# Fitting a helical minibinder to the DsbD N-terminal domain

A protein surface that mixes oily side chains with acidic ones and exposed backbone poses a chemical problem: a binder must cover nonpolar groups without stranding polar groups away from water. The target here, a thiol:disulfide interchange protein from Betaproteobacteria containing a DsbD N-terminal domain, presented such a surface to a 69-residue minibinder. Nothing was measured in the laboratory; all structures and effects on binding are a model's predictions.

Target sequence: MKRLFTLLVVCCFSQAGANNLSNSNAEAFYRLSGKLIERNKLVLTYNIDHCCYIYKRSLSFNSLVAGAEISNVIFPTALQHKDEFFGDVEVYRGKLVIKMDVEISQAHQKLGALKLAAKHQGCSDEGICFLPEDNILSFSFLPGLD

Starting binder: QELREIMVIYRRRRSRLMRMLYALEMQLEAKRNNPGGEEERRKLIKQLRRLIRQLAELDKEMIRAARAA

The binder met the target with two helices. Helix 1 ran across the target's Phe29, Cys51 and Phe130, while helix 2 followed its Glu126 to Leu131 stretch and reached Glu84. Each round made substitutions in the running best and was judged against it.

## 1. Arg16Tyr/Gln27Ser

The pair Arg16Tyr/Gln27Ser underperformed the starting design in silico. On helix 1, Arg16 had touched the target's Cys51 and formed a salt bridge with Glu126. Gln27 had rested against Phe130 and Leu131, hydrogen-bonding to the latter's backbone. Tyrosine lacks arginine's charge and serine lacks glutamine's reach, so either could have hurt, but the variant could not be placed reliably on the target.

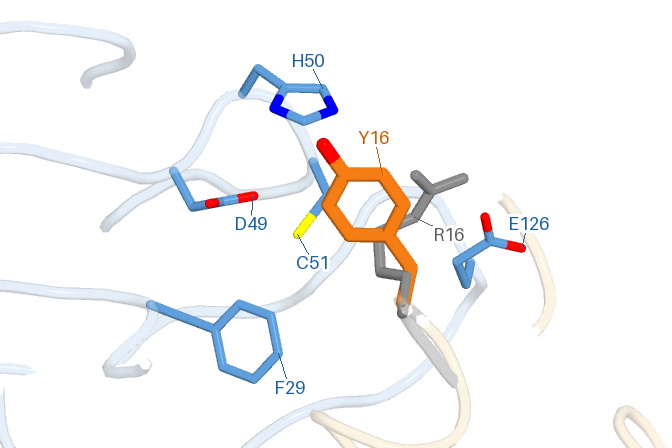
Arg16Tyr overlaid on the earlier pose, with the old side chain gray, the new one orange, and target residues including Cys51 and Glu126 blue. Here and below, any dashes link polar atoms that lie close in one sampled model; the text goes by what most predictions agree on, which may be fewer bonds.

## 2. Arg13Glu

Arg13Glu was predicted to bind more weakly. Arg13, on helix 1, had formed a salt bridge with the target's Glu126. Reversing its charge plausibly turned attraction into repulsion, although no dependable pose emerged to show this.

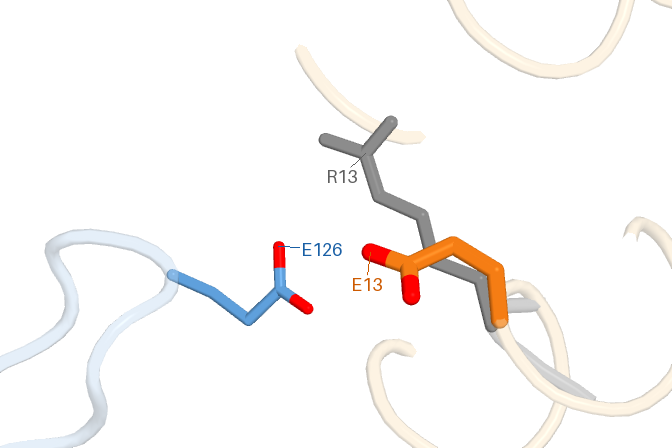
Arg13Glu overlaid on the earlier pose, with the target's Glu126.

## 3. Ala23Arg

With Ala23Arg, predicted binding weakened. The alanine's methyl group, on helix 1, had sat against the target's Phe29 and Phe130. A long, charged side chain probably fitted poorly beside these rings, though the variant's placement was uncertain. The starting design remained the running best.

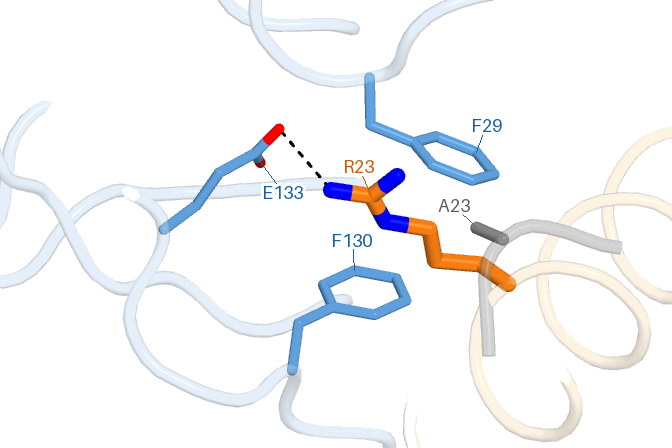
Ala23Arg with the target's Phe29, Phe130 and Glu133.

## 4. Arg16Thr/Ala23Val

Arg16Thr/Ala23Val outperformed the starting design in silico and became the running best. Thr16 kept the contact with the target's Cys51 but gave up the salt bridge to Glu126. Val23 met Phe29 and Phe130 as alanine had, and the binder's Met20 now reached Phe130 too.

Valine may have filled the space by the rings more fully while remaining compact and uncharged. Neither substitution was tried alone, so the credit cannot be assigned, but the salt bridge from position 16 was evidently dispensable in this combination.

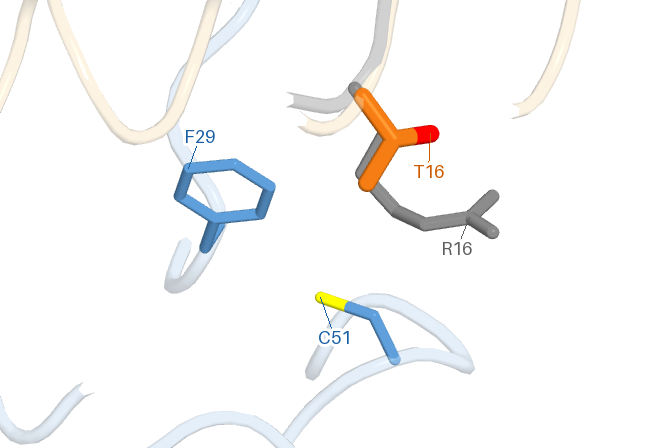
Arg16Thr near the target's Phe29 and Cys51, with the old binder overlaid on the new pose.

## 5. Glu25Gln

Glu25Gln left predicted binding about the same and was not kept. Glu25, on helix 1, had only grazed the target's Leu4 and Leu8, and glutamine made no lasting contact. With no charged partner on the target, this carboxylate apparently contributed little.

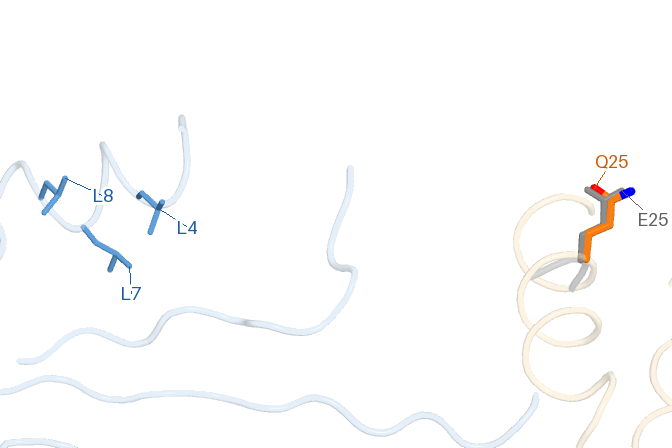
Glu25Gln with the target's Leu4, Leu7 and Leu8.

## 6. Met26Leu/Leu51Phe

The variant Met26Leu/Leu51Phe was predicted to bind much more weakly. Met26, on helix 1, had no persistent target contact, whereas Leu51, on helix 2, had lain against the target's Ile128. Crowding by a rigid ring at position 51 is a reasonable suspicion, since equally oily side chains can differ greatly in shape. However, the substitutions came together and yielded no trustworthy pose.

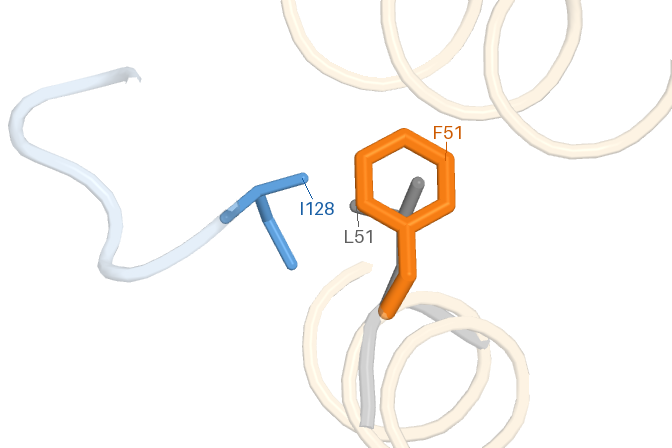
Leu51Phe overlaid on the earlier pose, with the target's Ile128.

## 7. Gln47Met

Gln47Met outperformed the running best by a wide margin in silico and was carried forward. Gln47, on helix 2, had touched the target's Cys129 and hydrogen-bonded to its backbone. Methionine gave up that bond but nestled against Phe85, Ile128 and Cys129, and the binder's Arg50 also gained contact with Ile128.

The two side chains are similar in length, but methionine ends in a nonpolar thioether. Covering this oily patch was probably worth more than a hydrogen bond that water could also supply to the unbound proteins.

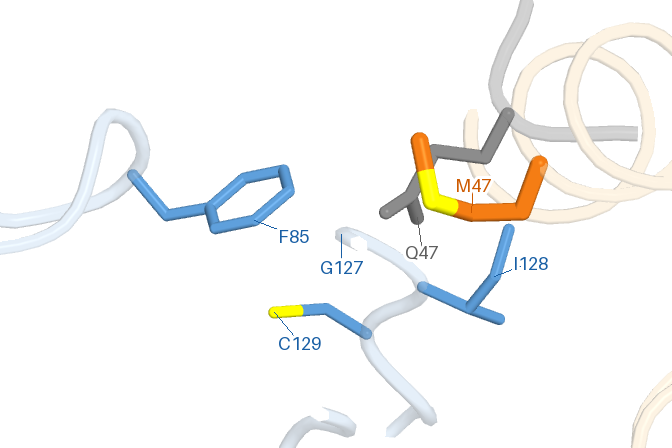
Gln47Met with the target's Phe85, Ile128 and Cys129.

## 8. Tyr22Ile/Gln27Tyr

Predicted binding became far weaker with Tyr22Ile/Gln27Tyr. Tyr22, on helix 1, had made no regular target contact. Gln27 had lain against the target's Phe130 and Leu131, with hydrogen bonds to the Leu131 backbone and to Glu133. The variant's position on the target was unresolved.

Both designs that replaced Gln27, with a smaller or a larger residue, thus fared worse. This suggests that its reach and amide mattered, although each carried a second substitution.

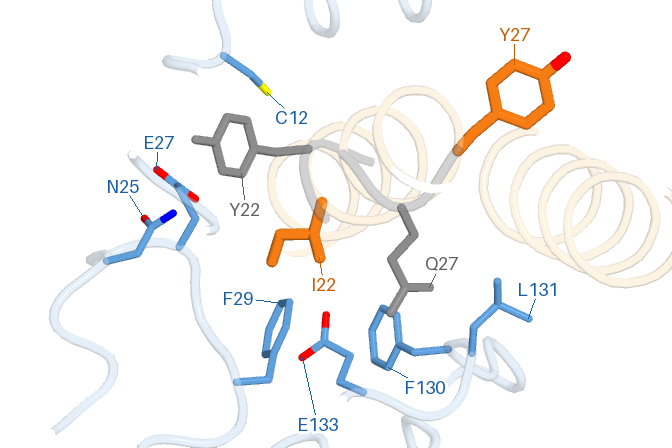
Tyr22Ile/Gln27Tyr overlaid on the earlier pose, with target residues including Phe130, Leu131 and Glu133.

## 9. Lys43Phe

Lys43Phe was predicted to bind more tightly and became the running best. Lys43, on helix 2, had not engaged the target consistently. Phenylalanine reached the target's Phe85, Cys129 and Leu131, and the pose shifted. Sitting one helical turn from Met47, the ring likely extended the same nonpolar cluster without sacrificing any contact made by the lysine.

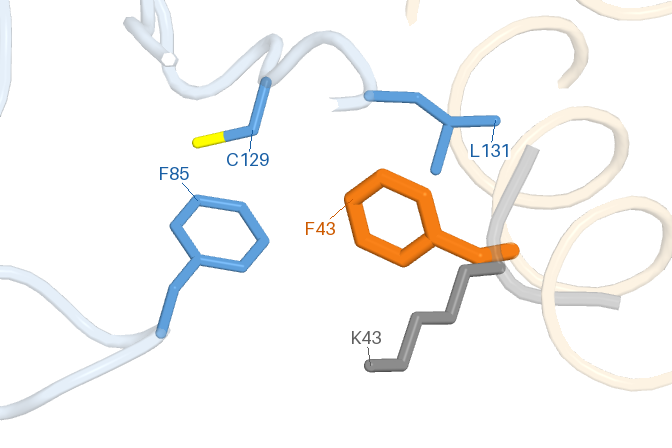
Lys43Phe with the target's Phe85, Cys129 and Leu131.

## 10. Thr16Phe

Thr16Phe underperformed in silico. Threonine had touched the target's Phe29 and Cys51; phenylalanine kept both and added Glu126. However, the binder moved, and its Met20 lost contact with Cys51 and Ser124. The ring may have gained its own contact at its neighbour's expense. A poor fit for aromatic bulk here would also agree with the tyrosine in round 1.

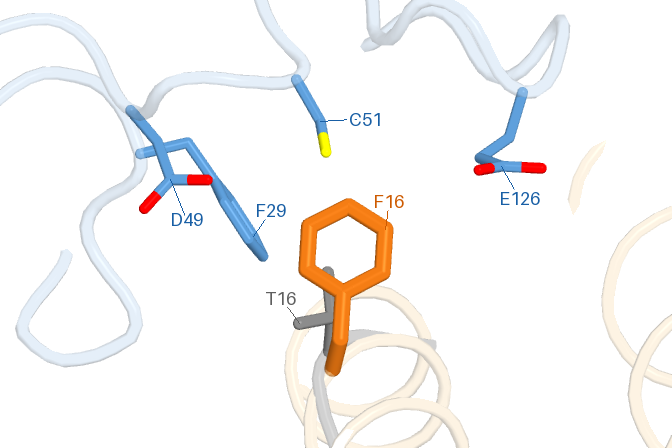
Thr16Phe with the target's Phe29, Cys51 and Glu126.

## 11. Leu44Ser

The model predicted weaker binding for Leu44Ser. Leu44, on helix 2, had pressed against the target's Leu131, which serine scarcely reached. The binder's Phe43 lost its contact with Leu131 as well. The leucine therefore seems to have both covered the target and supported the neighbouring ring, jobs for which a small polar residue is ill suited.

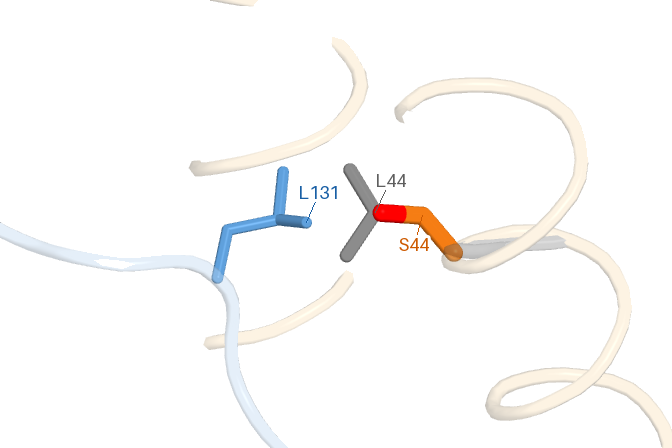
Leu44Ser beside the target's Leu131, with the old binder overlaid on the new pose.

## 12. Met47Gln

Met47Gln, which restored the original residue, underperformed the running best in silico. The hydrogen bond to the backbone of the target's Cys129 returned, but the snug contacts with Phe85 and Ile128 disappeared and the pose changed. This reinforced round 7: even with Phe43 present, nonpolar coverage appeared more valuable than that bond.

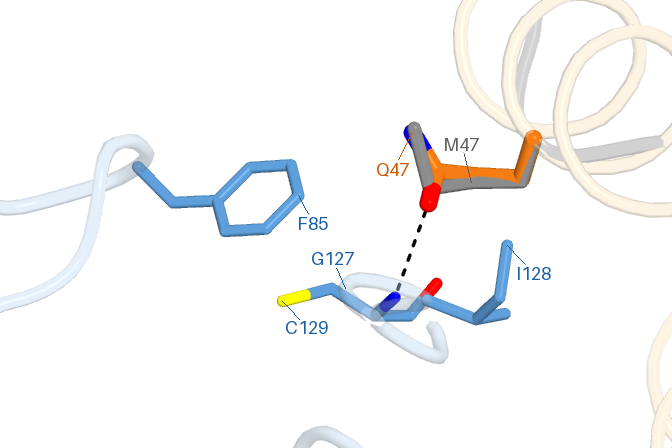
Met47Gln near the target's Phe85, Ile128 and Cys129, with the old binder overlaid on the new pose.

## 13. Arg19Phe/Arg50Ile

Arg19Phe/Arg50Ile was predicted to bind far more weakly. Arg19, on helix 1, had leaned on the target's Phe29 and formed a salt bridge with Asp49, despite lying near the like-charged Arg31. Phe19 touched only Asn25 and Phe29. On helix 2, Arg50 had paired with Glu84, hydrogen-bonded to the Gly127 backbone and touched Ile128. Isoleucine retained only the Ile128 contact, and the binder shifted.

Losing these polar interactions probably caused the decline, though the share of each substitution is unknown.

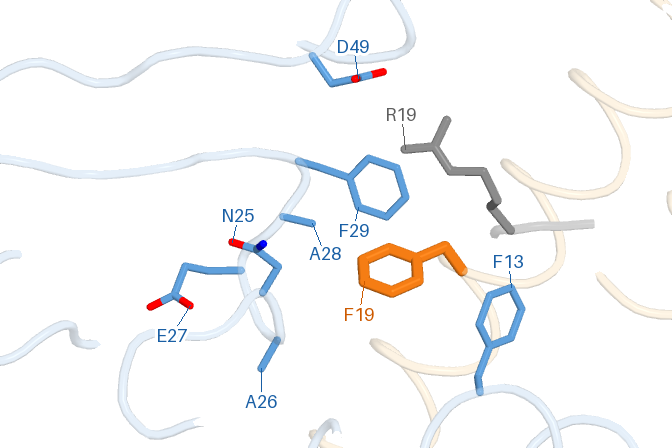
Arg19Phe with target residues including Asn25, Phe29 and Asp49.

## 14. Met47Tyr

Met47Tyr fell far short of the running best in silico. Tyrosine touched the same target residues as methionine: Phe85, Ile128 and Cys129. The pose moved, however, with the binder's Phe43 gaining contact with Phe130 and its Gln27 losing it.

The contacts alone do not explain so large a decline. Given the glutamine results, the site may want a side chain that is both nonpolar and flexible, which a rigid, hydroxyl-tipped ring is not.

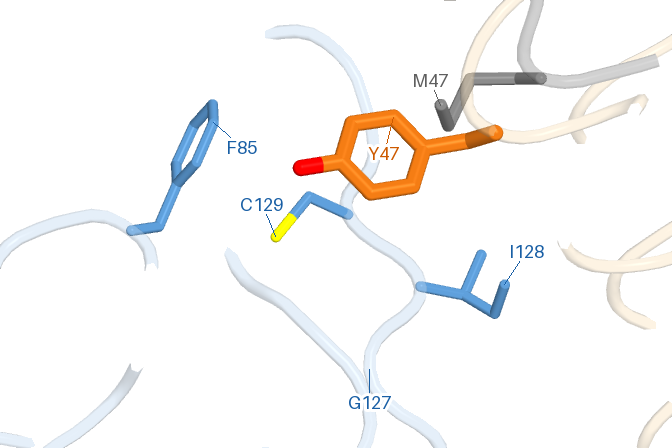
Met47Tyr with the target's Phe85, Ile128 and Cys129.

## 15. Met26Ser/Glu29Arg

Met26Ser/Glu29Arg made no appreciable difference in silico and was set aside. Neither helix 1 position held on to the target before or after, although the pose shifted. This tolerance at position 26 points toward Leu51Phe as the problem in round 6, without proving it.

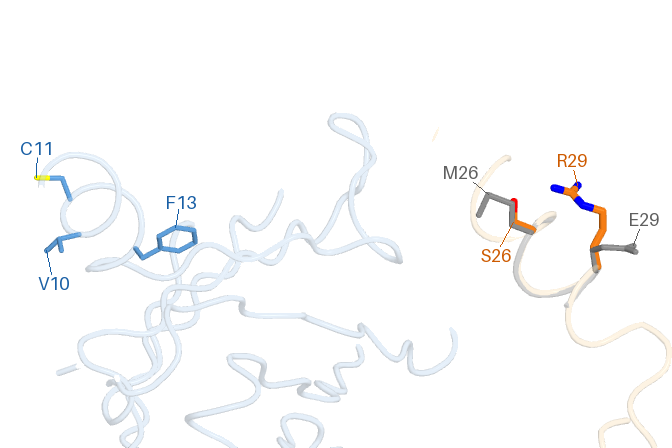
Met26Ser/Glu29Arg with the target's Val10, Cys11 and Phe13.

## 16. Glu40Gln

Predicted binding was essentially unchanged by Glu40Gln, and the running best stood. Both side chains touched the target's Leu131 from helix 2, despite a shift in pose. The contact presumably depended on their shared shape more than on charge.

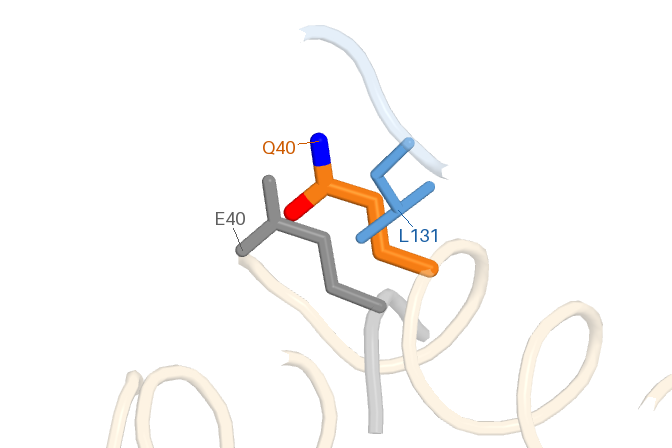
Glu40Gln beside the target's Leu131.

## 17. Arg50Lys

Arg50Lys performed about as well as the running best in silico and was not adopted. Lysine preserved the salt bridge with the target's Glu84, the hydrogen bond to the Gly127 backbone and the contact with Ile128. In the shifted pose it also lay against Gly127, while the binder's Arg19 reached Glu27. Either long, positively charged side chain apparently served, consistent with the decline when isoleucine occupied this position in round 13.

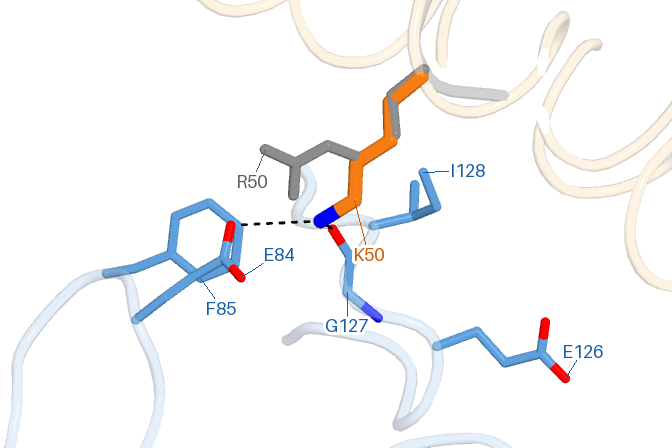
Arg50Lys near the target's Glu84, Gly127 and Ile128, with the old binder overlaid on the new pose.

## What this target asks of a binder

The best design overall came from round 9 and carried Arg16Thr/Ala23Val/Lys43Phe/Gln47Met. It was predicted to bind much more tightly than the starting design, with a confidently modelled interface.

Final binder: QELREIMVIYRRRRSTLMRMLYVLEMQLEAKRNNPGGEEERRFLIKMLRRLIRQLAELDKEMIRAARAA

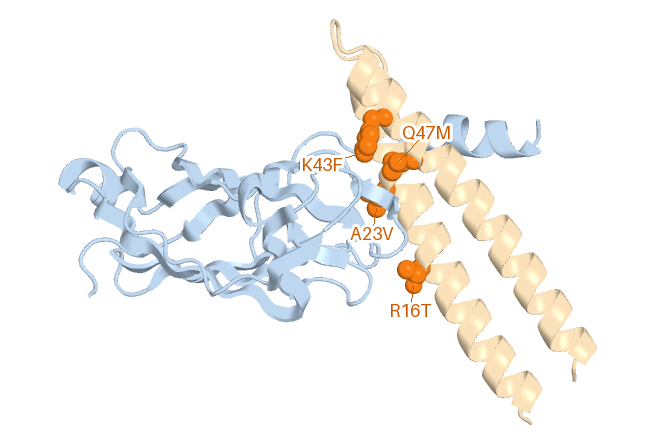
The final complex, with the target pale blue, the binder pale orange and the side chains that differ from the start as orange spheres.

The predictions favored a closely fitted nonpolar centre. On binder helix 2, that meant flexible methionine at 47, phenylalanine at 43 and leucines at 44 and 51, together covering the target's Phe85, Ile128, Cys129 and Leu131. On helix 1, compact Thr16 and Val23 flanked Met20 over the target's Phe29, Cys51 and Phe130. The binder's Met20 and Leu24 also met Ile128, but were never varied.

Around that centre, the predictions favored keeping polar partners: binder Arg19 for the target's Asp49, arginine or lysine at 50 for Glu84 and the Gly127 backbone, and Gln27 for Glu133 and the Leu131 backbone. The case for each rested partly on paired substitutions. Binder positions 25, 26, 29 and 40 tolerated certain changes without gaining from them.

The computed results argued against aromatic rings at binder positions 16 and 47, and less certainly at 51. They also disfavored glutamate at 13, arginine at 23, serine at 44 and glutamine at 47. Added bulk helped most clearly at 43, where a ring reached nonpolar target surface that the old side chain had left unused.